Designing a minibinder against a VOC family protein

The target is a VOC family protein from Alphaproteobacteria, and the sequence shown may be one domain of it.

Target sequence: MFSHATVGTTDIRRAVAFYDAVLTDLGIARQEADLEKGYAGYALAPETTPQFWVMLPINHQPATVGNGVTIAFEAPDRPTVDRFHAAALAHGGTNEGPPGLRPHYHPDYYGAYVRDPDGNKLCCVCHRPA

Starting binder, 83 residues: SKLKKQIKKIMKEVEEAKKEKKSVTATLEFEGETYTTKFDGDDPDRSPKVVLQGKKGEIWLYAYKGDTVLLLKDNKVYVIPLD

Predicted complex (target, then binder):
Amino acid sequence: MFSHATVGTTDIRRAVAFYDAVLTDLGIARQEADLEKGYAGYALAPETTPQFWVMLPINHQPATVGNGVTIAFEAPDRPTVDRFHAAALAHGGTNEGPPGLRPHYHPDYYGAYVRDPDGNKLCCVCHRPA
Amino acid sequence: SKLKKQIKKIMKEVEEAKKEKKSVTATLEFEGETYTTKFDGDDPDRSPKVVLQGKKGEIWLYAYKGDTVLLLKDNKVYVIPLD
């Protein structure tokens, strides 16, 4: 479905520190980075797609956040959703919804919501039964 | 601090309950309110969280790397190193 998704940052080193910490438990690793040019790319190793990118905007203006945009990562189990949420809070993210069931989506939807240090909204979700 | 001592006690009791697969009741005094959990150590989920309930909502404790506990209350995070 997706080739990739990209979010903006005003501080690429801070962003890399955040995403390295929160994506590792999902098996998602940094595949490419150029901190001088201001970008980093992540994928589910050893896969090459889909990719998640964080970057300084190419127009050299400060990054902004699209209202209503959420990037969701899938977790294999509910404790991994909990670990994603904890890692985000420990590394400069903010809470947008603690891990828990959201049955209005479907009965097994177990998700957590955070914002990264630039304010980009993220979800980590497990769709599997407990 | 008093908060750190309470959290160290809670996390120790939770770890022991997990090893022994037993339930434990723990309490935390935070900002003038009491929060309580009945933690089930026989839960196979192996989650890093402890959730305590009180009159003013809930507190989440996360066991995290480097002997650190995160306390989440009302979207505010407190980072508590346990030494």

Every structure and every binding effect described here was computed; none was measured in a laboratory.

The first variant carried D45M/P48K/Y64F and ranked far worse than the starting design, which remained the reference. In the reference, the binder's Asp45 lay against the target's Pro79, with its negative charge near that of Asp82. Pro48 rested on Asp82 and Arg83, both in a target helix. Tyr64, on a central strand of the binder, covered the target's Ala86, Ala87 and Ala90 and hydrogen-bonded to His91. The model found no trustworthy pose for the variant, so its new contacts cannot be read. Phenylalanine has no hydroxyl with which to replace the bond to His91, which may have contributed, but the three mutations were not separated.

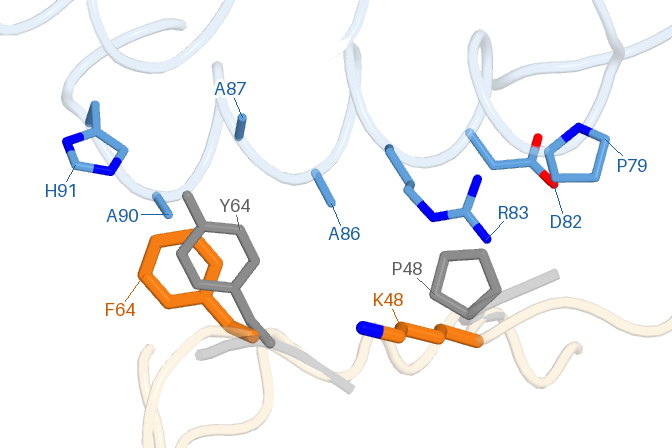
Close-up of Y64F and P48K, with the variant laid onto the earlier design's pose (old side chains gray, new ones orange, target residues blue), near target residues Pro79, Asp82, Arg83, Ala86, Ala87, Ala90 and His91. Here and below, any dashes link polar atoms that lie close in one sampled model; the description keeps to bonds found in a majority of the models.

Next came R46Y/K49Y, again on the starting design. Computed binding went down, and the reference did not change. Arg46, in a loop of the binder, had only light contact with the target's Pro79 and Arg83. Lys49 did more: it lay along Asp82, formed a salt bridge with it and hydrogen-bonded to Tyr110. Tyrosine is neutral and cannot keep a salt bridge, a probable part of the loss. The variant's pose was too uncertain to show what the new side chains touched, and the pair was tested only together.

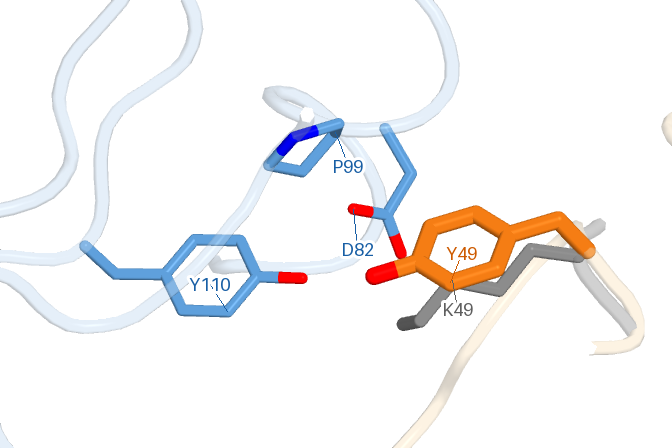
Close-up of K49Y, with the variant laid onto the earlier design's pose, near target residues Asp82, Pro99 and Tyr110.

L70K was a single mutation, and its predicted effect was strongly negative, so the reference was kept. Leu70 sits on a binder strand, where it packed against the target's Ala86 and Ala90. Lysine brings a positive charge to a spot that had held a greasy side chain against two small nonpolar ones. That mismatch is the likely reason, although the model gave no reliable pose to confirm it.

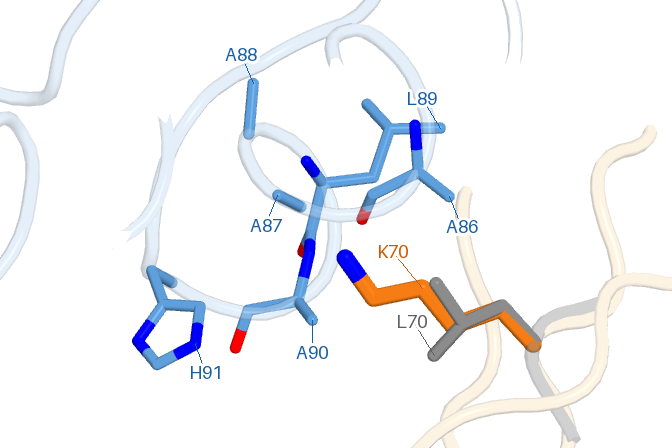
Close-up of L70K, with the variant laid onto the earlier design's pose, near target residues Ala86, Ala87, Ala88, Leu89, Ala90 and His91.

The variant Y64I/L72A/N75L also ranked far worse, leaving the reference in place. Before the change, Tyr64 made the alanine and His91 contacts already described, Leu72 packed on the target's Leu89 and Asn95, and Asn75 hydrogen-bonded to Asn95. None of the replacements could be placed with confidence. All three give something up on paper: isoleucine and leucine cannot form side-chain hydrogen bonds, and alanine offers less surface than leucine. The result does not say which loss mattered most.

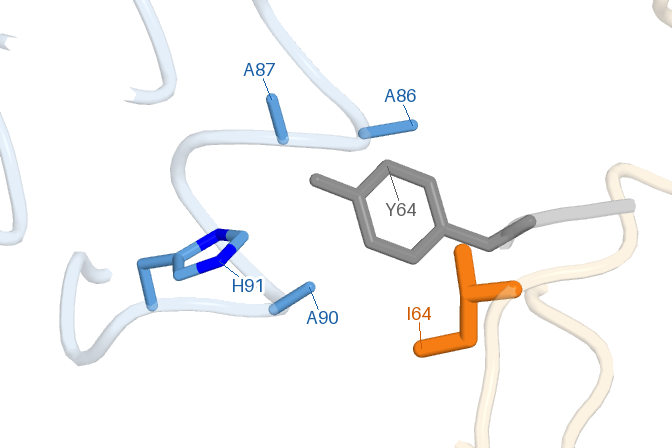
Close-up of Y64I near target residues Ala86, Ala87, Ala90 and His91.

With I7L/A26V/K55P, computed binding went up, and this variant became the new reference. Residue 7 lies in the binder's first helix, residue 26 in its first strand and residue 55 in a loop. None had a steady contact with the target before or after the change. The gain therefore has no explanation in the contacts. An effect on the binder's own fold is possible, but nothing here shows it, and the credit cannot be divided among the three.

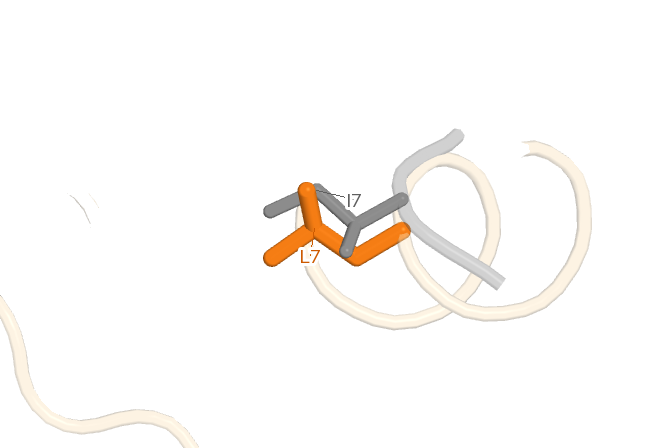
Close-up of I7L, where no target residue is close enough to be drawn.

R46K was made alone on that new reference. It ranked better and was carried forward. Arg46 had used its backbone, not its side chain, to hydrogen-bond to the target's Arg83. Lys46 kept only slight contact with Pro79 and Arg83, while the neighboring Asp45 lost its packing on Pro79. On contacts alone this looks like a small step back, so the predicted improvement remains unexplained. Both side chains are positively charged, so the swap at least preserved the charge.

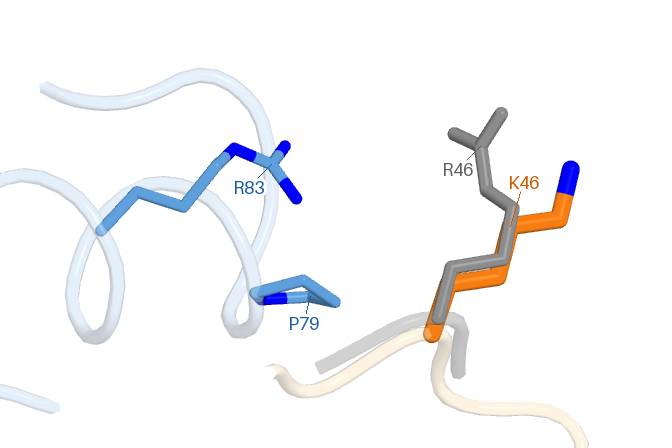
Close-up of R46K near target residues Pro79 and Arg83.

Y64R tested position 64 by itself, and predicted affinity decreased by a large margin. The reference stayed as it was. Tyrosine had offered an aromatic ring to Ala86, Ala87 and Ala90 and a hydrogen bond to His91. Arginine can form hydrogen bonds, but it places a charge among the alanines, which probably suits them poorly. No dependable pose emerged, so its actual contacts are unknown.

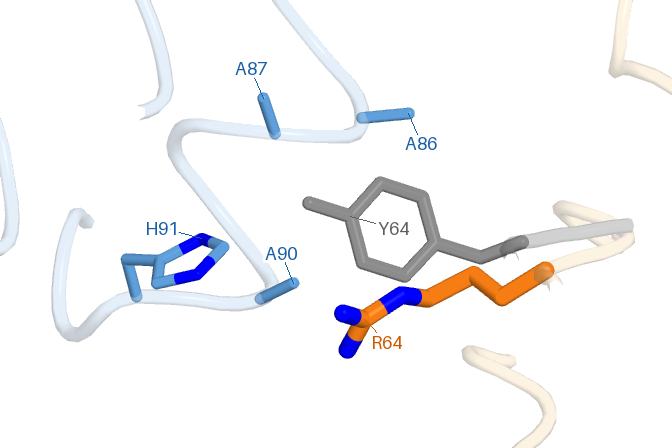
Close-up of Y64R near target residues Ala86, Ala87, Ala90 and His91.

The variant K49Q/L70A was expected to hurt binding badly, and the reference was retained. Lys49 had paired its charge with the target's Asp82 and hydrogen-bonded to Tyr110, while Leu70 had filled space against Ala86 and Ala90. Glutamine is polar but uncharged, so the salt bridge could not survive; alanine is much smaller than leucine. Either change could plausibly cost something. The pose was again unreliable, and the two effects cannot be told apart.

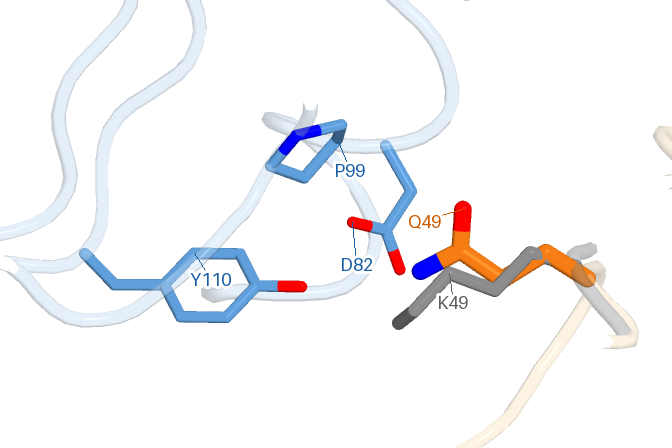
Close-up of K49Q, with the variant laid onto the earlier design's pose, near target residues Asp82, Pro99 and Tyr110.

V79I/P81S, near the end of the binder's last strand, ranked better than the reference and replaced it. Val79 had made no steady contact with the target, whereas Ile79 packed against Ala90. Residue 81 touched nothing steadily in either form. Elsewhere, Asp45 recovered its packing on Pro79, and Tyr64 now packed on His91 as well as bonding to it. The extra bulk of isoleucine may have helped by reaching Ala90, but P81S came with it and its share is unknown.

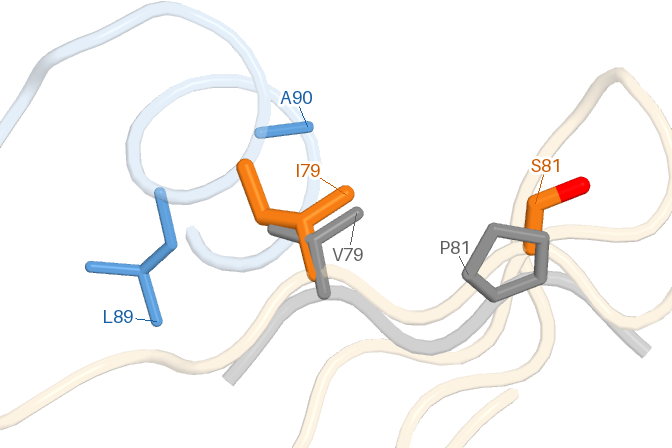
Close-up of V79I and P81S near target residues Leu89 and Ala90.

Y62R changed one strand residue, and computed binding went down sharply; the reference held. Tyr62 had packed on the target's Asp82, His85 and Ala86 and hydrogen-bonded to His85. Arginine might have been imagined to pair with Asp82, yet the model found no confident arrangement for it. The loss of an aromatic ring that served several neighbors at once is a reasonable explanation.

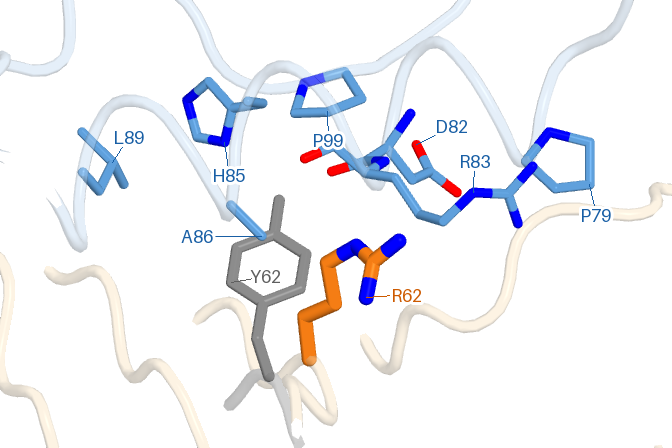
Close-up of Y62R near target residues Pro79, Asp82, Arg83, His85, Ala86, Leu89 and Pro99.

P48A/Y64H ranked far worse, and the reference was unchanged. Here the new contacts could be read. Ala48 still packed on the target's Asp82 but lost Arg83. His64 kept Ala87 and Ala90 but lost Ala86 and all its contact with His91, including the hydrogen bond. Asp45 left Pro79 and formed a salt bridge with Arg78, while Ser47 lost its hydrogen bond to Asp82 and Tyr62 its packing there. The new salt bridge evidently did not make up for the rest. Histidine is aromatic but smaller than tyrosine, which may explain its shorter reach.

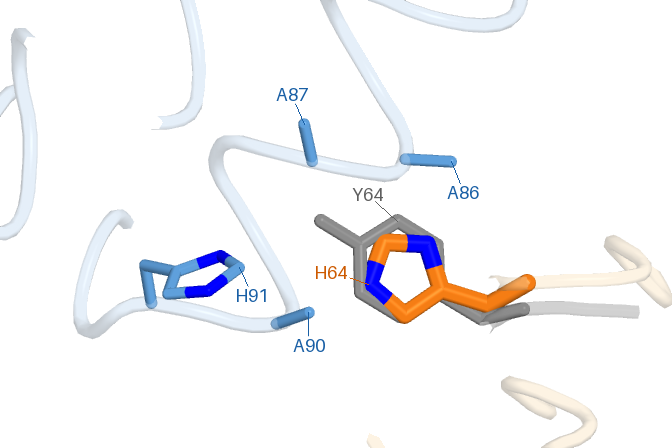
Close-up of Y64H near target residues Ala86, Ala87, Ala90 and His91.

For P48D/I79V/L82K, the predicted effect was strongly negative, and the reference stayed. Asp48 lost the packing that Pro48 had made on Asp82 and Arg83, and Val79 lost the contact of Ile79 with Ala90. Residue 82 of the binder touched nothing steadily before or after. Asp45 also came away from Pro79, and Tyr62 from Asp82. An aspartate near the target's Asp82 would bring like charges together, a likely handicap, though three mutations share the result.

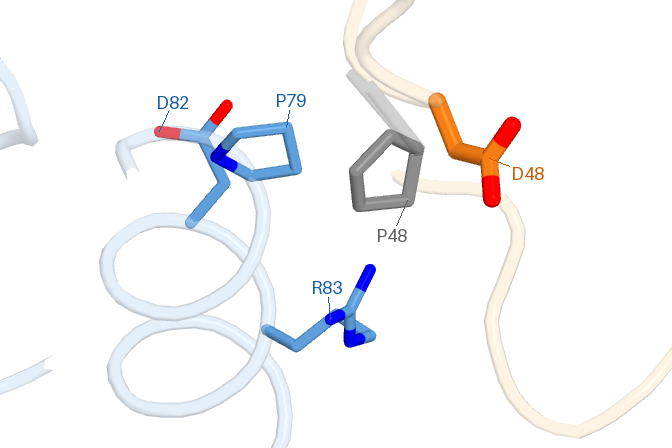
Close-up of P48D near target residues Pro79, Asp82 and Arg83.

P48R isolated the same loop position. It ranked far worse, so Pro48 was kept in the reference. Arg48 still packed on the target's Arg83 but no longer on Asp82, and Tyr62 lost its packing on Asp82 too. Setting one positive charge against another is probably unfavorable here.

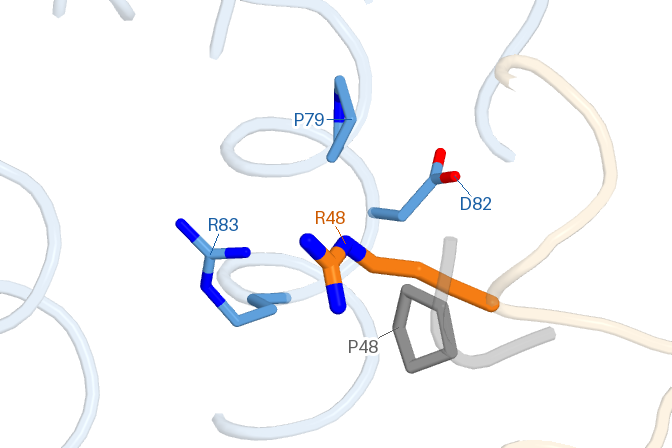
Close-up of P48R near target residues Pro79, Asp82 and Arg83.

I79P, another single mutation, was predicted to weaken binding greatly, and the reference remained. Ile79 had packed on the target's Ala90; Pro79 made no steady contact. Proline also lacks the backbone hydrogen that strands use for pairing, so the binder's last strand may have suffered as well.

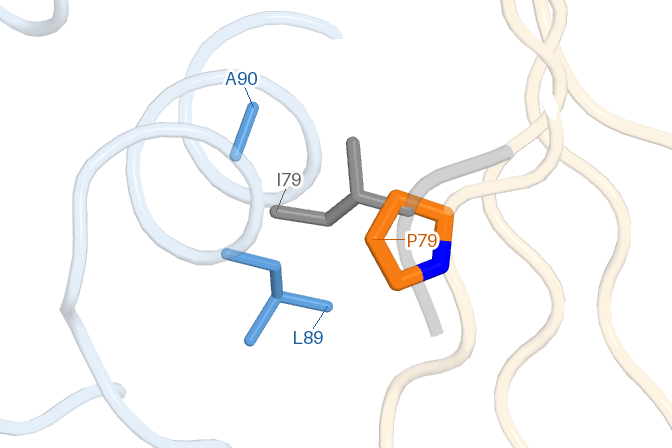
Close-up of I79P near target residues Leu89 and Ala90.

P48N/Y64M/L70V was a further triple variant, and it too ranked far worse than the unchanged reference. Asn48 lost the contacts with Asp82 and Arg83. Met64 stayed on Ala86 and Ala87 but gave up Ala90 and His91, hydrogen bond included. Val70 kept Ala90, lost Ala86 and picked up Leu89, and Tyr62 lost its packing on Asp82. Methionine is greasy but has no hydroxyl, which fits the loss at His91. The damage cannot be assigned to one mutation.

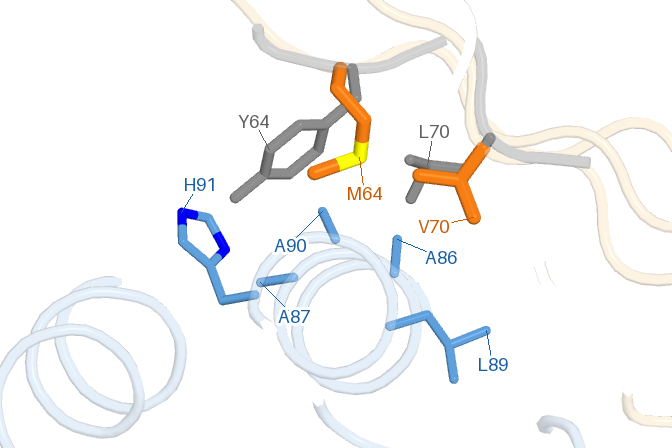
Close-up of Y64M and L70V near target residues Ala86, Ala87, Leu89, Ala90 and His91.

With W60R alone, predicted affinity decreased by a large margin, and Trp60 stayed in the reference. Trp60 had packed on the target's Pro98 and Pro99. Arg60 kept Pro98 and gained a hydrogen bond to the backbone of Pro99, while Pro48 gained packing on Pro79 and Tyr62 lost Asp82. The new bond did not rescue the variant, perhaps because arginine lacks the broad aromatic surface that suits prolines.

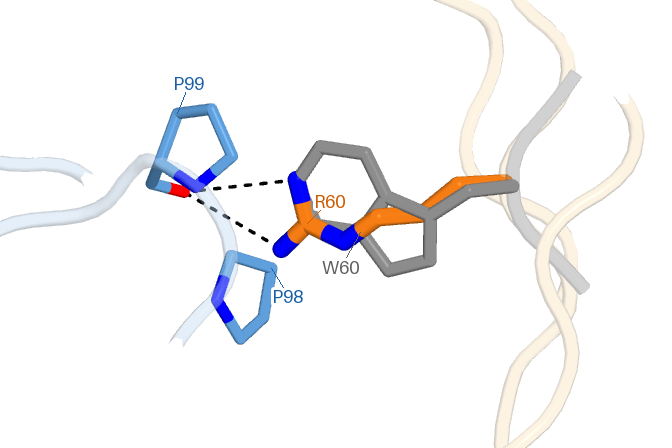
Close-up of W60R near target residues Pro98 and Pro99.

P44E placed a glutamate in the loop ahead of Asp45. It ranked better and became the reference. Pro44 had made no steady contact; Glu44 came near the target's Asp82, whose like charge should, if anything, repel it. Lys46 gained packing on Pro79, but Asp45 lost its own there, and Lys49 lost its hydrogen bond to Tyr110 while keeping the salt bridge to Asp82. These mixed changes do not account for the gain.

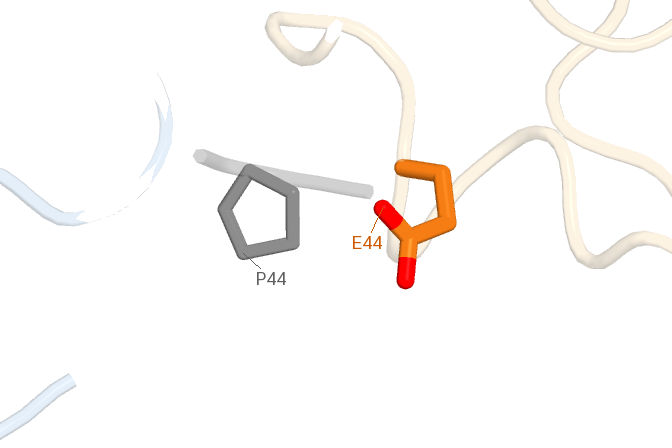
Close-up of P44E, with the old binder laid onto the new pose, where no target residue is close enough to be drawn.

That last variant was the best design overall, and it ranked far better than the start. It carries I7L/A26V/P44E/R46K/K55P/V79I/P81S.

Final binder: SKLKKQLKKIMKEVEEAKKEKKSVTVTLEFEGETYTTKFDGDDEDKSPKVVLQGPKGEIWLYAYKGDTVLLLKDNKVYIISLD

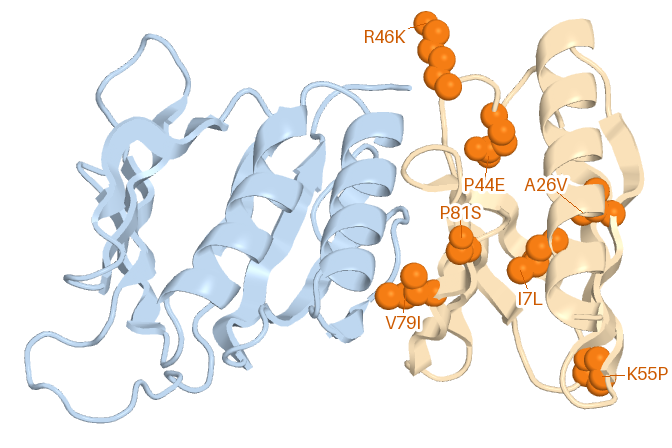
The whole final complex, with the target in pale blue, the binder in pale orange and the side chains that differ from the start as orange spheres.

What, then, does this target want from a binder? The predictions favor a mostly nonpolar, aromatic-rich face against the helix holding Ala86, Ala87 and Ala90, with polar groups placed where they have partners. Tyrosine is favored at 64: arginine failed there alone, and phenylalanine, isoleucine, histidine and methionine failed in company. Tyr62 and Trp60 were each tested once, alone, and arginine was a poor substitute for both. Leucine is favored at 70, where lysine clearly hurt; alanine and valine fared no better, but in combinations.

At the edge near Asp82 and Arg83, proline is favored at 48. Arginine lost heavily there by itself, and lysine, alanine, aspartate and asparagine all appeared in losing combinations. Lysine at 49 matches the charge of Asp82, though its replacements were never tested alone. At 79, isoleucine reaches Ala90 and proline should be avoided; valine is less certain. Leu72 and Asn75 look useful from their contacts, but they were changed only together with Tyr64.

Finally, several predicted gains came from positions with little or no contact with the target, and the contacts do not explain them. The predictions therefore favor leaving the central contacts alone and exploring the periphery, while treating each gain there as a result still in need of a reason.